Designing a nanobody against a C-C motif chemokine 17-like protein

A leucine in a loop of the target, followed closely by prolines and arginines, is the landmark of this site. The target is C-C motif chemokine 17-like, from Unidentata, and the binder is a nanobody (VHH).

Target sequence: MASLKTTLLMALILAVFYQQIEATCVTCPKECCFDVKKGLPIPRRNLDFYYKTSSECHLKAVVLVNKKGIPICANPQMSWVKKAMTVLPHKMNSS

Starting nanobody: QVQLQESGGGLVQAGGSLRLTCALSERNYRIYAVGWFRQPPGKEREFVASLDVGDGDTHYTDSVKGRFTISRDNAENTLYLQMNSLKTEDTAVYYCAATASPRDSPDVYTEYWGQGTQVTVSS

Computed backbone of the complex, before any changes:
Amino acid sequence: MASLKTTLLMALILAVFYQQIEATCVTCPKECCFDVKKGLPIPRRNLDFYYKTSSECHLKAVVLVNKKGIPICANPQMSWVKKAMTVLPHKMNSS
Amino acid sequence: QVQLQESGGGLVQAGGSLRLTCALSERNYRIYAVGWFRQPPGKEREFVASLDVGDGDTHYTDSVKGRFTISRDNAENTLYLQMNSLKTEDTAVYYCAATASPRDSPDVYTEYWGQGTQVTVSS
Repeated sequence: MASLKTTLLMALILAVFYQQIEATCVTCPKECCFDVKKGLPIPRRNLDFYYKTSSECHLKAVVLVNKKGIPICANPQMSWVKKAMTVLPHKMNSS
Repeated sequence: QVQLQESGGGLVQAGGSLRLTCALSERNYRIYAVGWFRQPPGKEREFVASLDVGDGDTHYTDSVKGRFTISRDNAENTLYLQMNSLKTEDTAVYYCAATASPRDSPDVYTEYWGQGTQVTVSS
């Protein structure tokens, strides 16, 4: 059985590594949105982060990623989307 | 099941007011958000206002800010839309909506819609 110090060190290493992974959108889709969410706003507490679709896309949309990792295309001109973008982390595509 | 029924629509002069009411009934569901949409003649349904059930946060489309107020009565499970300073462009069928999940399946979010109430604003 690992010592308490070894267990705490491993937990700290995993925590740092975990945070590093979450700061980068490794699997963000590069595909364009063809439509945007039409229904009620998604509560901000159910959203994790957002990113913008490629500037080459015809439809200028933002992608809201929920706590389950599901990407949701949203219209950045909607007030609820603008408000979400002020409080959610903006993740850039990995280069 | 979640059921929504709108009322309070009608004909009103420009500059006037109406209050729409949405009776919401549910059994074994948790409601997360409620709101109003409208469908003007010959146009797609558009967002009007929403209310987050958890923290009370509200959202409005720009064209109604300062004129419309969304509210709800928790005890009566009723959603309201107070519409003041009405304009002819506010003419539409108004729908109430809710996002909910079954209490035994909280990961399954579904939107529920009323059948709509007509609002006609004459000049």

Residues are numbered sequentially along each chain, without an antibody numbering scheme. All structures and outcomes here are computed predictions of the interface and its quality, and none has been checked by experiment.

At the start, the binder's framework residues Phe37 and Phe47 lie against target Leu40 and Pro41, respectively. In CDR2, Asp52 forms a salt bridge with target Arg45, and Asp57 pairs with target Arg44 and Lys83. In CDR3, Asp107 and Glu111 pair with target Lys68 and Lys37. Each trial changes the best design so far and is compared with it.

1. What does S50W do in CDR2? It scores below the starting design, which is retained. The binder's small Ser50 rests against target Pro41, whereas the tryptophan variant cannot be placed reliably on the target. There may be too little room beside the proline for so large a ring.

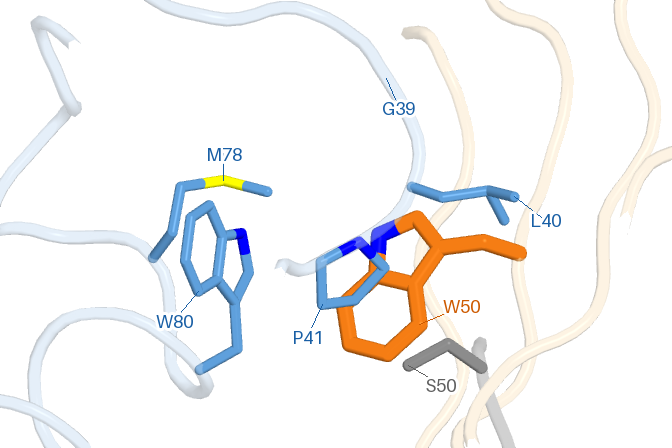
S50W, with the old side chain in gray, the new one in orange, and target Gly39, Leu40, Pro41, Met78 and Trp80 in blue. These views use one predicted model apiece and draw its polar contacts as dashes; the description keeps to bonds found in a majority of the models.

2. How does G54Y, also in CDR2, fare? It scores about level with the starting design and is not kept. Binder Gly54 only grazes target Arg45, while tyrosine lies against it. Aromatic rings often pair well with arginine, but this added contact brings no clear benefit.

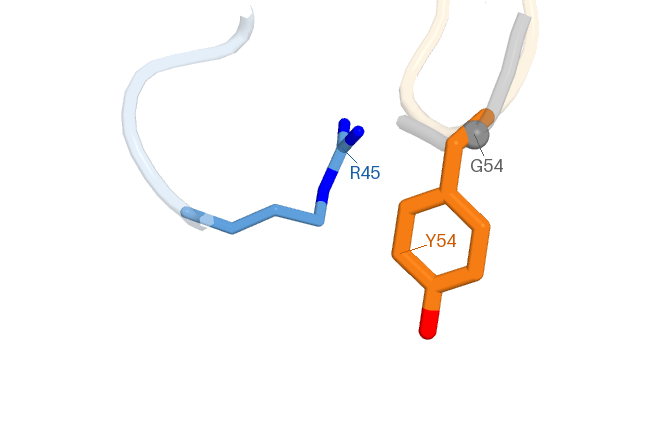
G54Y beside target Arg45.

3. What follows from G35I in CDR1? The variant scores far below the starting design. Binder Gly35 makes faint contact with target Leu40, and with isoleucine there the prediction finds no dependable arrangement. Glycine has no side chain, so it may leave space that the target loop needs.

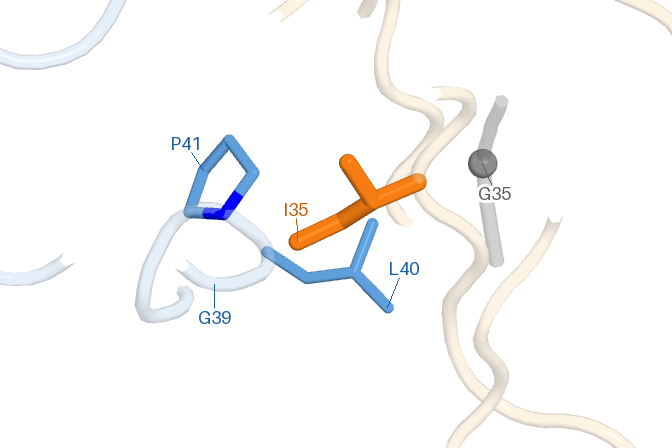
G35I laid onto the earlier design's pose, with target Gly39, Leu40 and Pro41.

4. What happens when Y32D and D57E come together? The pair scores above the starting design and becomes the best design so far. In CDR1, Tyr32 brushes target Arg45, and Asp32 has similarly light contact with target Pro43 and Arg45. In CDR2, Glu57 keeps the salt bridges to target Arg44 and Lys83 and also lies along that lysine. Binder Tyr109 gains contact with target Asn46, while a hydrogen bond to target Ser79 and the salt bridge to target Lys68 disappear. Extra negative charge plausibly suits this basic surface, but the trial cannot separate the two changes.

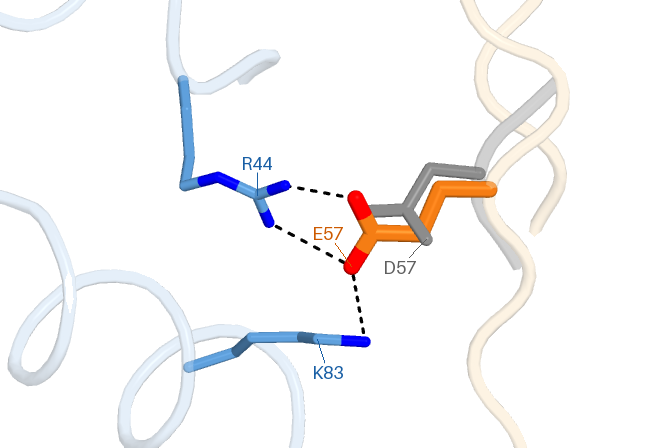
D57E with target Arg44 and Lys83.

5. Where does S101K in CDR3 leave the design? It scores above the best design so far and is carried forward. Neither serine nor lysine contacts the target consistently, so direct contacts do not explain the result. Binder Asp32 and Ala33 settle against target Pro43, and Asp32 gains a hydrogen bond to target Asn46, while binder His59, Asp107 and Tyr109 lose contacts. The effect may be indirect, through a shift in the loops.

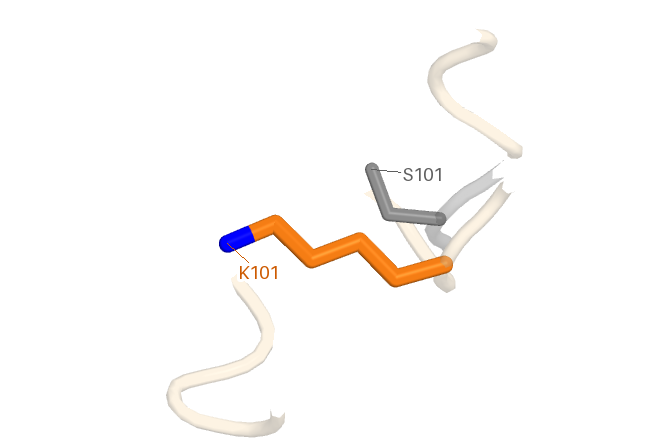
S101K, with no target residue near enough to be drawn.

6. What comes of V34L in CDR1? The design scores much as before, and Val34 stays. Both side chains only skim target Leu40, which suggests that this position contributes little to the interface directly.

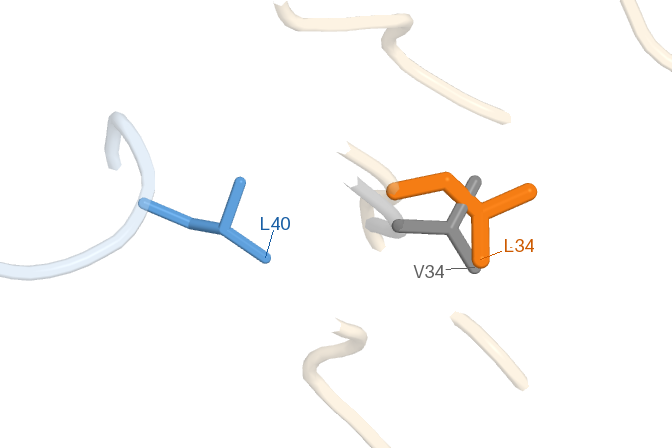
V34L near target Leu40.

7. How do S50F and D52N do as a pair? They score far below the best design so far. Binder Phe50 meets target Pro41, as the serine does. Binder Asn52 stays against target Pro43 but offers target Arg45 a hydrogen bond in place of a salt bridge, and binder Val108 leaves target Lys68. Added bulk, lost charge or both could be responsible.

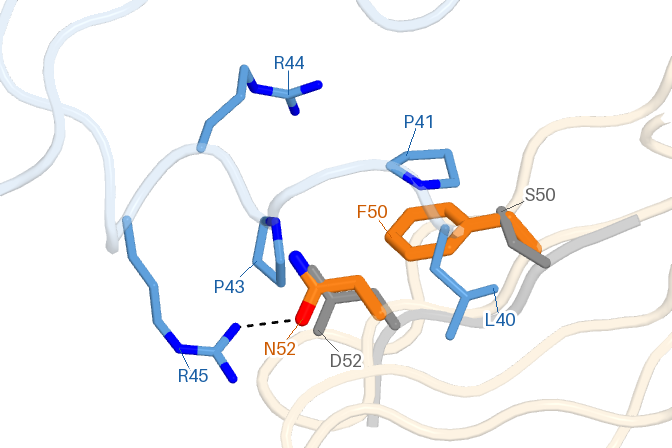
D52N and S50F with target Leu40, Pro41, Pro43, Arg44 and Arg45.

8. What is the effect of A33G in CDR1? It scores on a par with the best design so far and is not adopted. Binder Ala33 sits against target Pro43, whereas glycine merely brushes target Leu40. Other contacts also go, including a backbone hydrogen bond between binder Asp32 and target Arg45. The contacts do not explain why these losses cost so little.

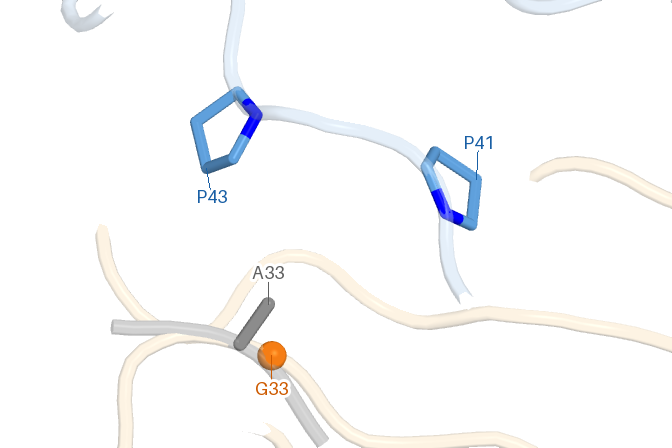
A33G with target Pro41 and Pro43.

9. What about V53T in CDR2 with E111Y in CDR3? This combination scores below the best design so far. Binder Thr53 just reaches target Arg45, where valine has no lasting contact. Binder Tyr111 remains against target Gly39, but trades the salt bridge with target Lys37 for a hydrogen bond and loses the hydrogen bond to the backbone of target Leu40. Losing the glutamate is the likelier cause, though it is not tested alone.

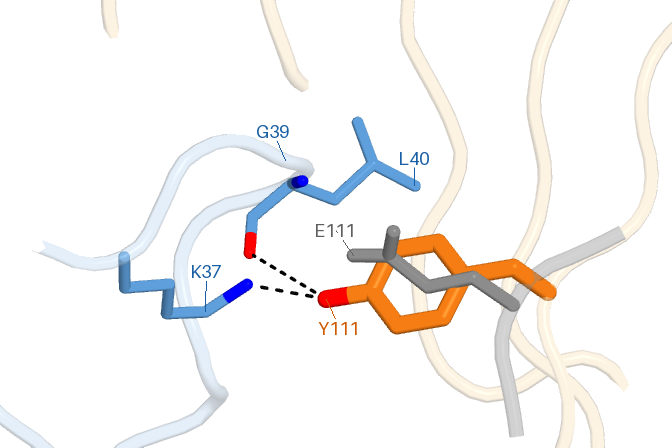
E111Y with target Lys37, Gly39 and Leu40.

10. How does the design respond to G35F? It scores far below the best design so far. The light contact between binder Gly35 and target Leu40 gives way to a complex that cannot be modelled with confidence. As with isoleucine, crowding probably outweighs any hydrophobic contact on offer.

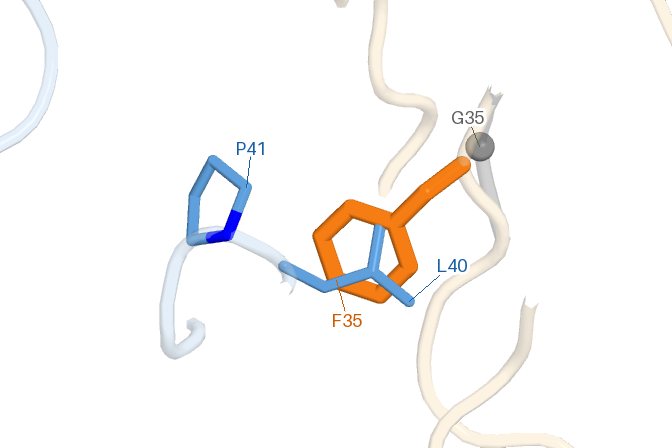
G35F laid onto the earlier design's pose, with target Leu40 and Pro41.

11. Where does D52S land? It scores about the same as the best design so far, so Asp52 remains. Serine keeps the contact with target Pro43 and replaces the salt bridge to target Arg45 with a hydrogen bond, while binder Val53 gains a backbone hydrogen bond to that arginine. Charge at this position seems dispensable, which points toward S50F as the problem in trial 7 without proving it.

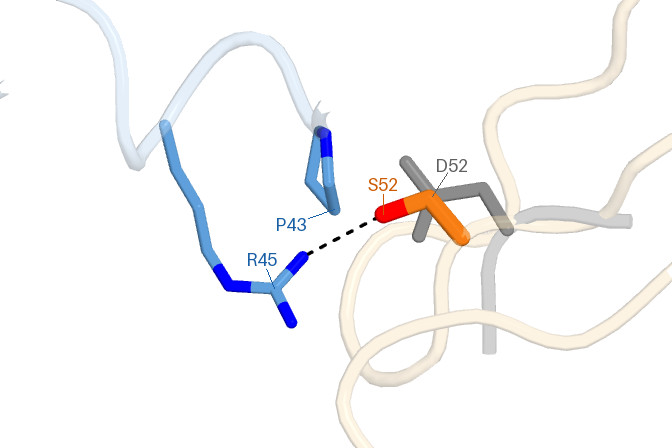
D52S with target Pro43 and Arg45.

12. What does G35T bring? The threonine variant scores far below the best design so far. Where binder Gly35 sits lightly by target Leu40, threonine leaves the binder without a trustworthy placement. It is smaller and more polar than isoleucine or phenylalanine, so the shared difficulty appears to be lack of space.

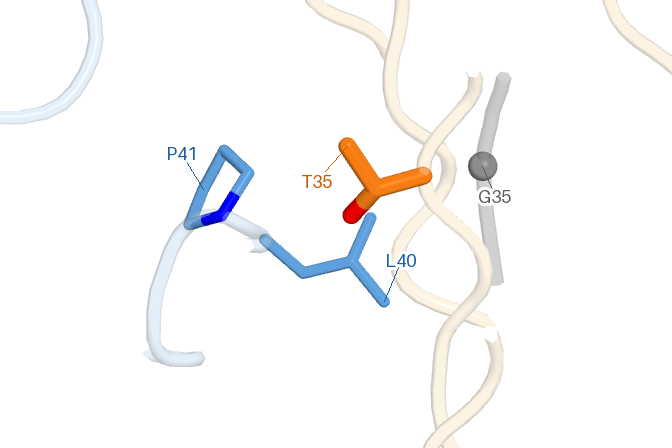
G35T laid onto the earlier design's pose, with target Leu40 and Pro41.

13. How does A33D compare with the best design so far? It scores far below it. The alanine's contact with target Pro43 is gone, and aspartate only grazes target Leu40 and Pro41. Neighbouring binder Asp32 loses its hold on target Pro43 and Arg45, salt bridge included. A carboxylate is probably ill suited to this nonpolar stretch, where it would shed water without gaining a charged partner.

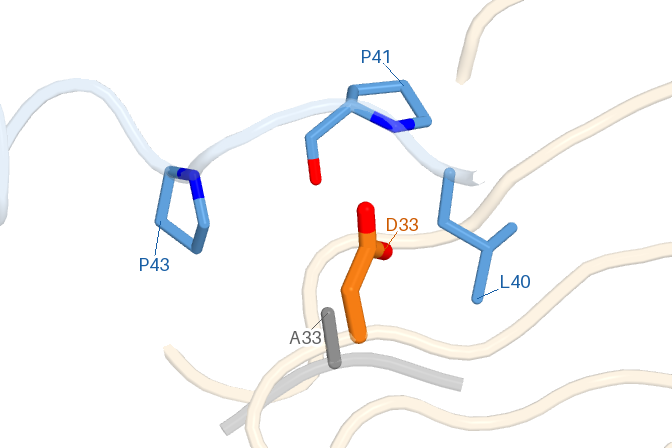
A33D with target Leu40, Pro41 and Pro43.

14. What results from pairing D32S with V34I? Together they score below the best design so far. Binder Asp32 touches target Pro43, forms a salt bridge and a backbone hydrogen bond with target Arg45, and hydrogen bonds to target Asn46. Serine sustains none of this. Binder Ile34, like valine, only skims target Leu40, so the missing aspartate is the more plausible cause.

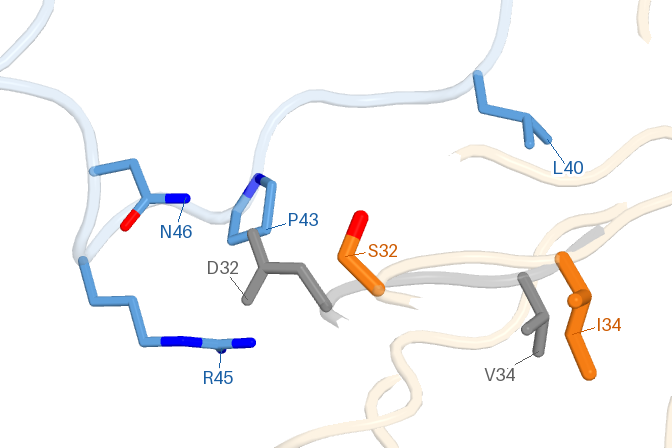
D32S and V34I with target Leu40, Pro43, Arg45 and Asn46.

15. What if D32Y restores the starting residue? The reversal scores below the best design so far. Tyrosine makes only glancing contact with target Pro43, Arg45 and Asn46, without the aspartate's salt bridge or hydrogen bonds. Binder Ala33 and Thr99 also slip off target Pro43 and Leu40, respectively. This single change isolates the value of binder Asp32 in this design, likely as a compact partner for the arginine and asparagine.

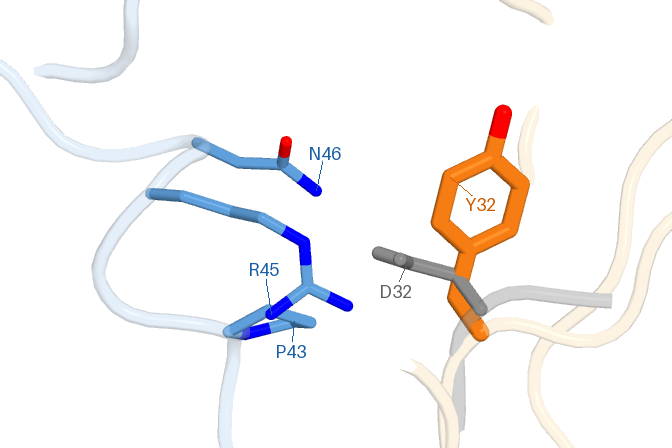
D32Y with target Pro43, Arg45 and Asn46.

16. What happens with A33M? It scores above the best design so far and takes its place. Binder Ala33 rests on target Pro43 alone, while methionine extends across target Leu40, Pro41 and Pro43. Binder Asp32 and Asp52 give up their contacts with target Pro43, and Asp32 loses its backbone hydrogen bond with target Arg45. The fit of a flexible, nonpolar side chain along the leucine and prolines apparently outweighs those losses.

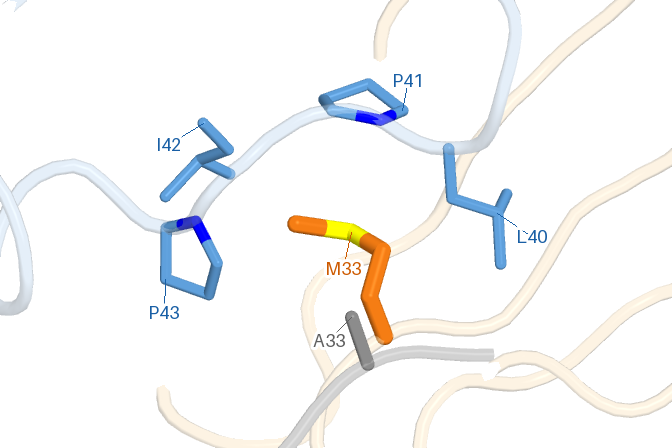
A33M with target Leu40, Pro41, Ile42 and Pro43.

17. How does S50Y turn out? This change scores far below the best design so far. Tyrosine contacts target Pro41 as serine does, but binder Phe47 comes away from target Pro41 and Met78, and binder Glu57 switches its salt bridge from target Arg44 to Lys83. Taken with the tryptophan and phenylalanine variants, this suggests that a large ring here disturbs the surrounding fit.

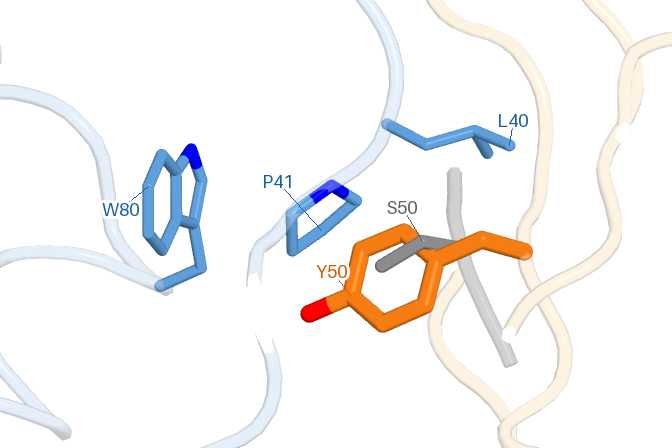
S50Y with target Leu40, Pro41 and Trp80.

18. What is the outcome of E57Q? Glutamine scores far below the glutamate of the best design so far. Binder Glu57 forms a salt bridge with target Arg44, whereas Gln57 hardly reaches target Arg44 or Lys83. The two side chains are nearly the same size, so the negative charge is probably what matters.

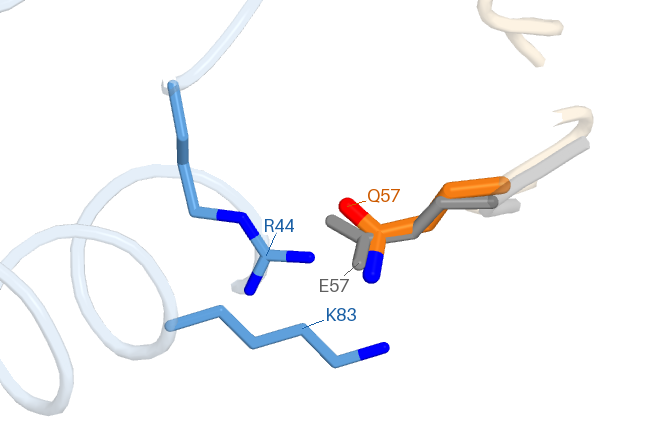
E57Q with target Arg44 and Lys83.

19. What does H59S do in CDR2? It scores below the best design so far, and His59 stays. Both residues hydrogen bond to target Ser79, but only histidine also lies against target Ser79, Trp80 and Lys83. The ring's cover of this helix seems to add something that the hydrogen bond alone cannot.

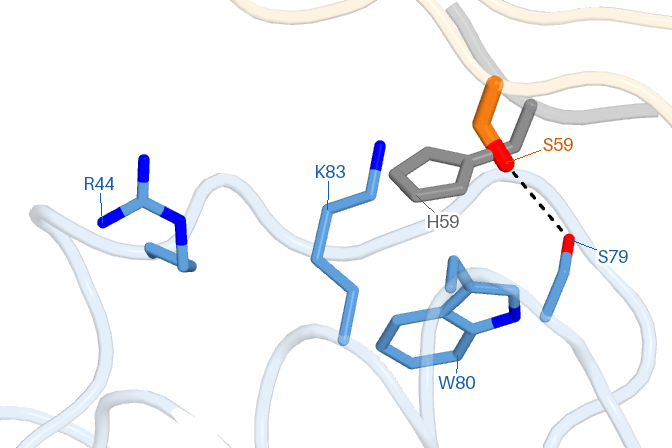
H59S with target Arg44, Ser79, Trp80 and Lys83.

The best design overall comes from trial 16 and carries Y32D, A33M, D57E and S101K. It scores far above the starting design, and its interface is predicted with confidence.

Final nanobody: QVQLQESGGGLVQAGGSLRLTCALSERNYRIDMVGWFRQPPGKEREFVASLDVGDGETHYTDSVKGRFTISRDNAENTLYLQMNSLKTEDTAVYYCAATAKPRDSPDVYTEYWGQGTQVTVSS

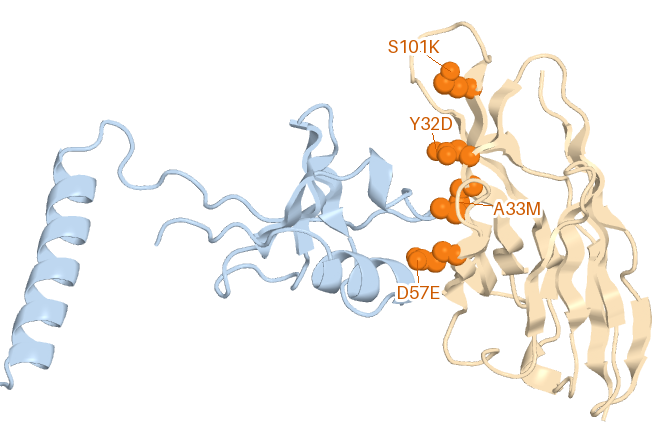
The whole final complex, with the target in pale blue, the binder in pale orange and the side chains that differ from the start as orange spheres.

What does this target want from a binder? The predictions favor a nonpolar centre fitted to target Leu40, Pro41 and Pro43. Binder Met33 spans that stretch, joined by Phe37, Ala97 and Thr99 at the leucine and by Phe47 and Ser50 at the first proline. To one side, the ring of binder His59 covers the target helix at Ser79, Trp80 and Lys83.

Around that centre, they favor acidic side chains facing the target's basic ones. The evidence is clearest for binder Glu57 with target Arg44, and for binder Asp32 with target Arg45 and Asn46. Binder Glu111, at target Lys37 and the Leu40 backbone, is supported only by a paired change. Binder position 52 does about as well with serine as with aspartate, and Lys101 is favored for reasons its contacts leave unclear.

The predictions disfavor an acid at binder position 33 and removal of the acids at 32 and 57. They also disfavor added bulk where the binder appears to make room for the target loop, so they point to keeping a small residue such as serine at position 50 and glycine at position 35.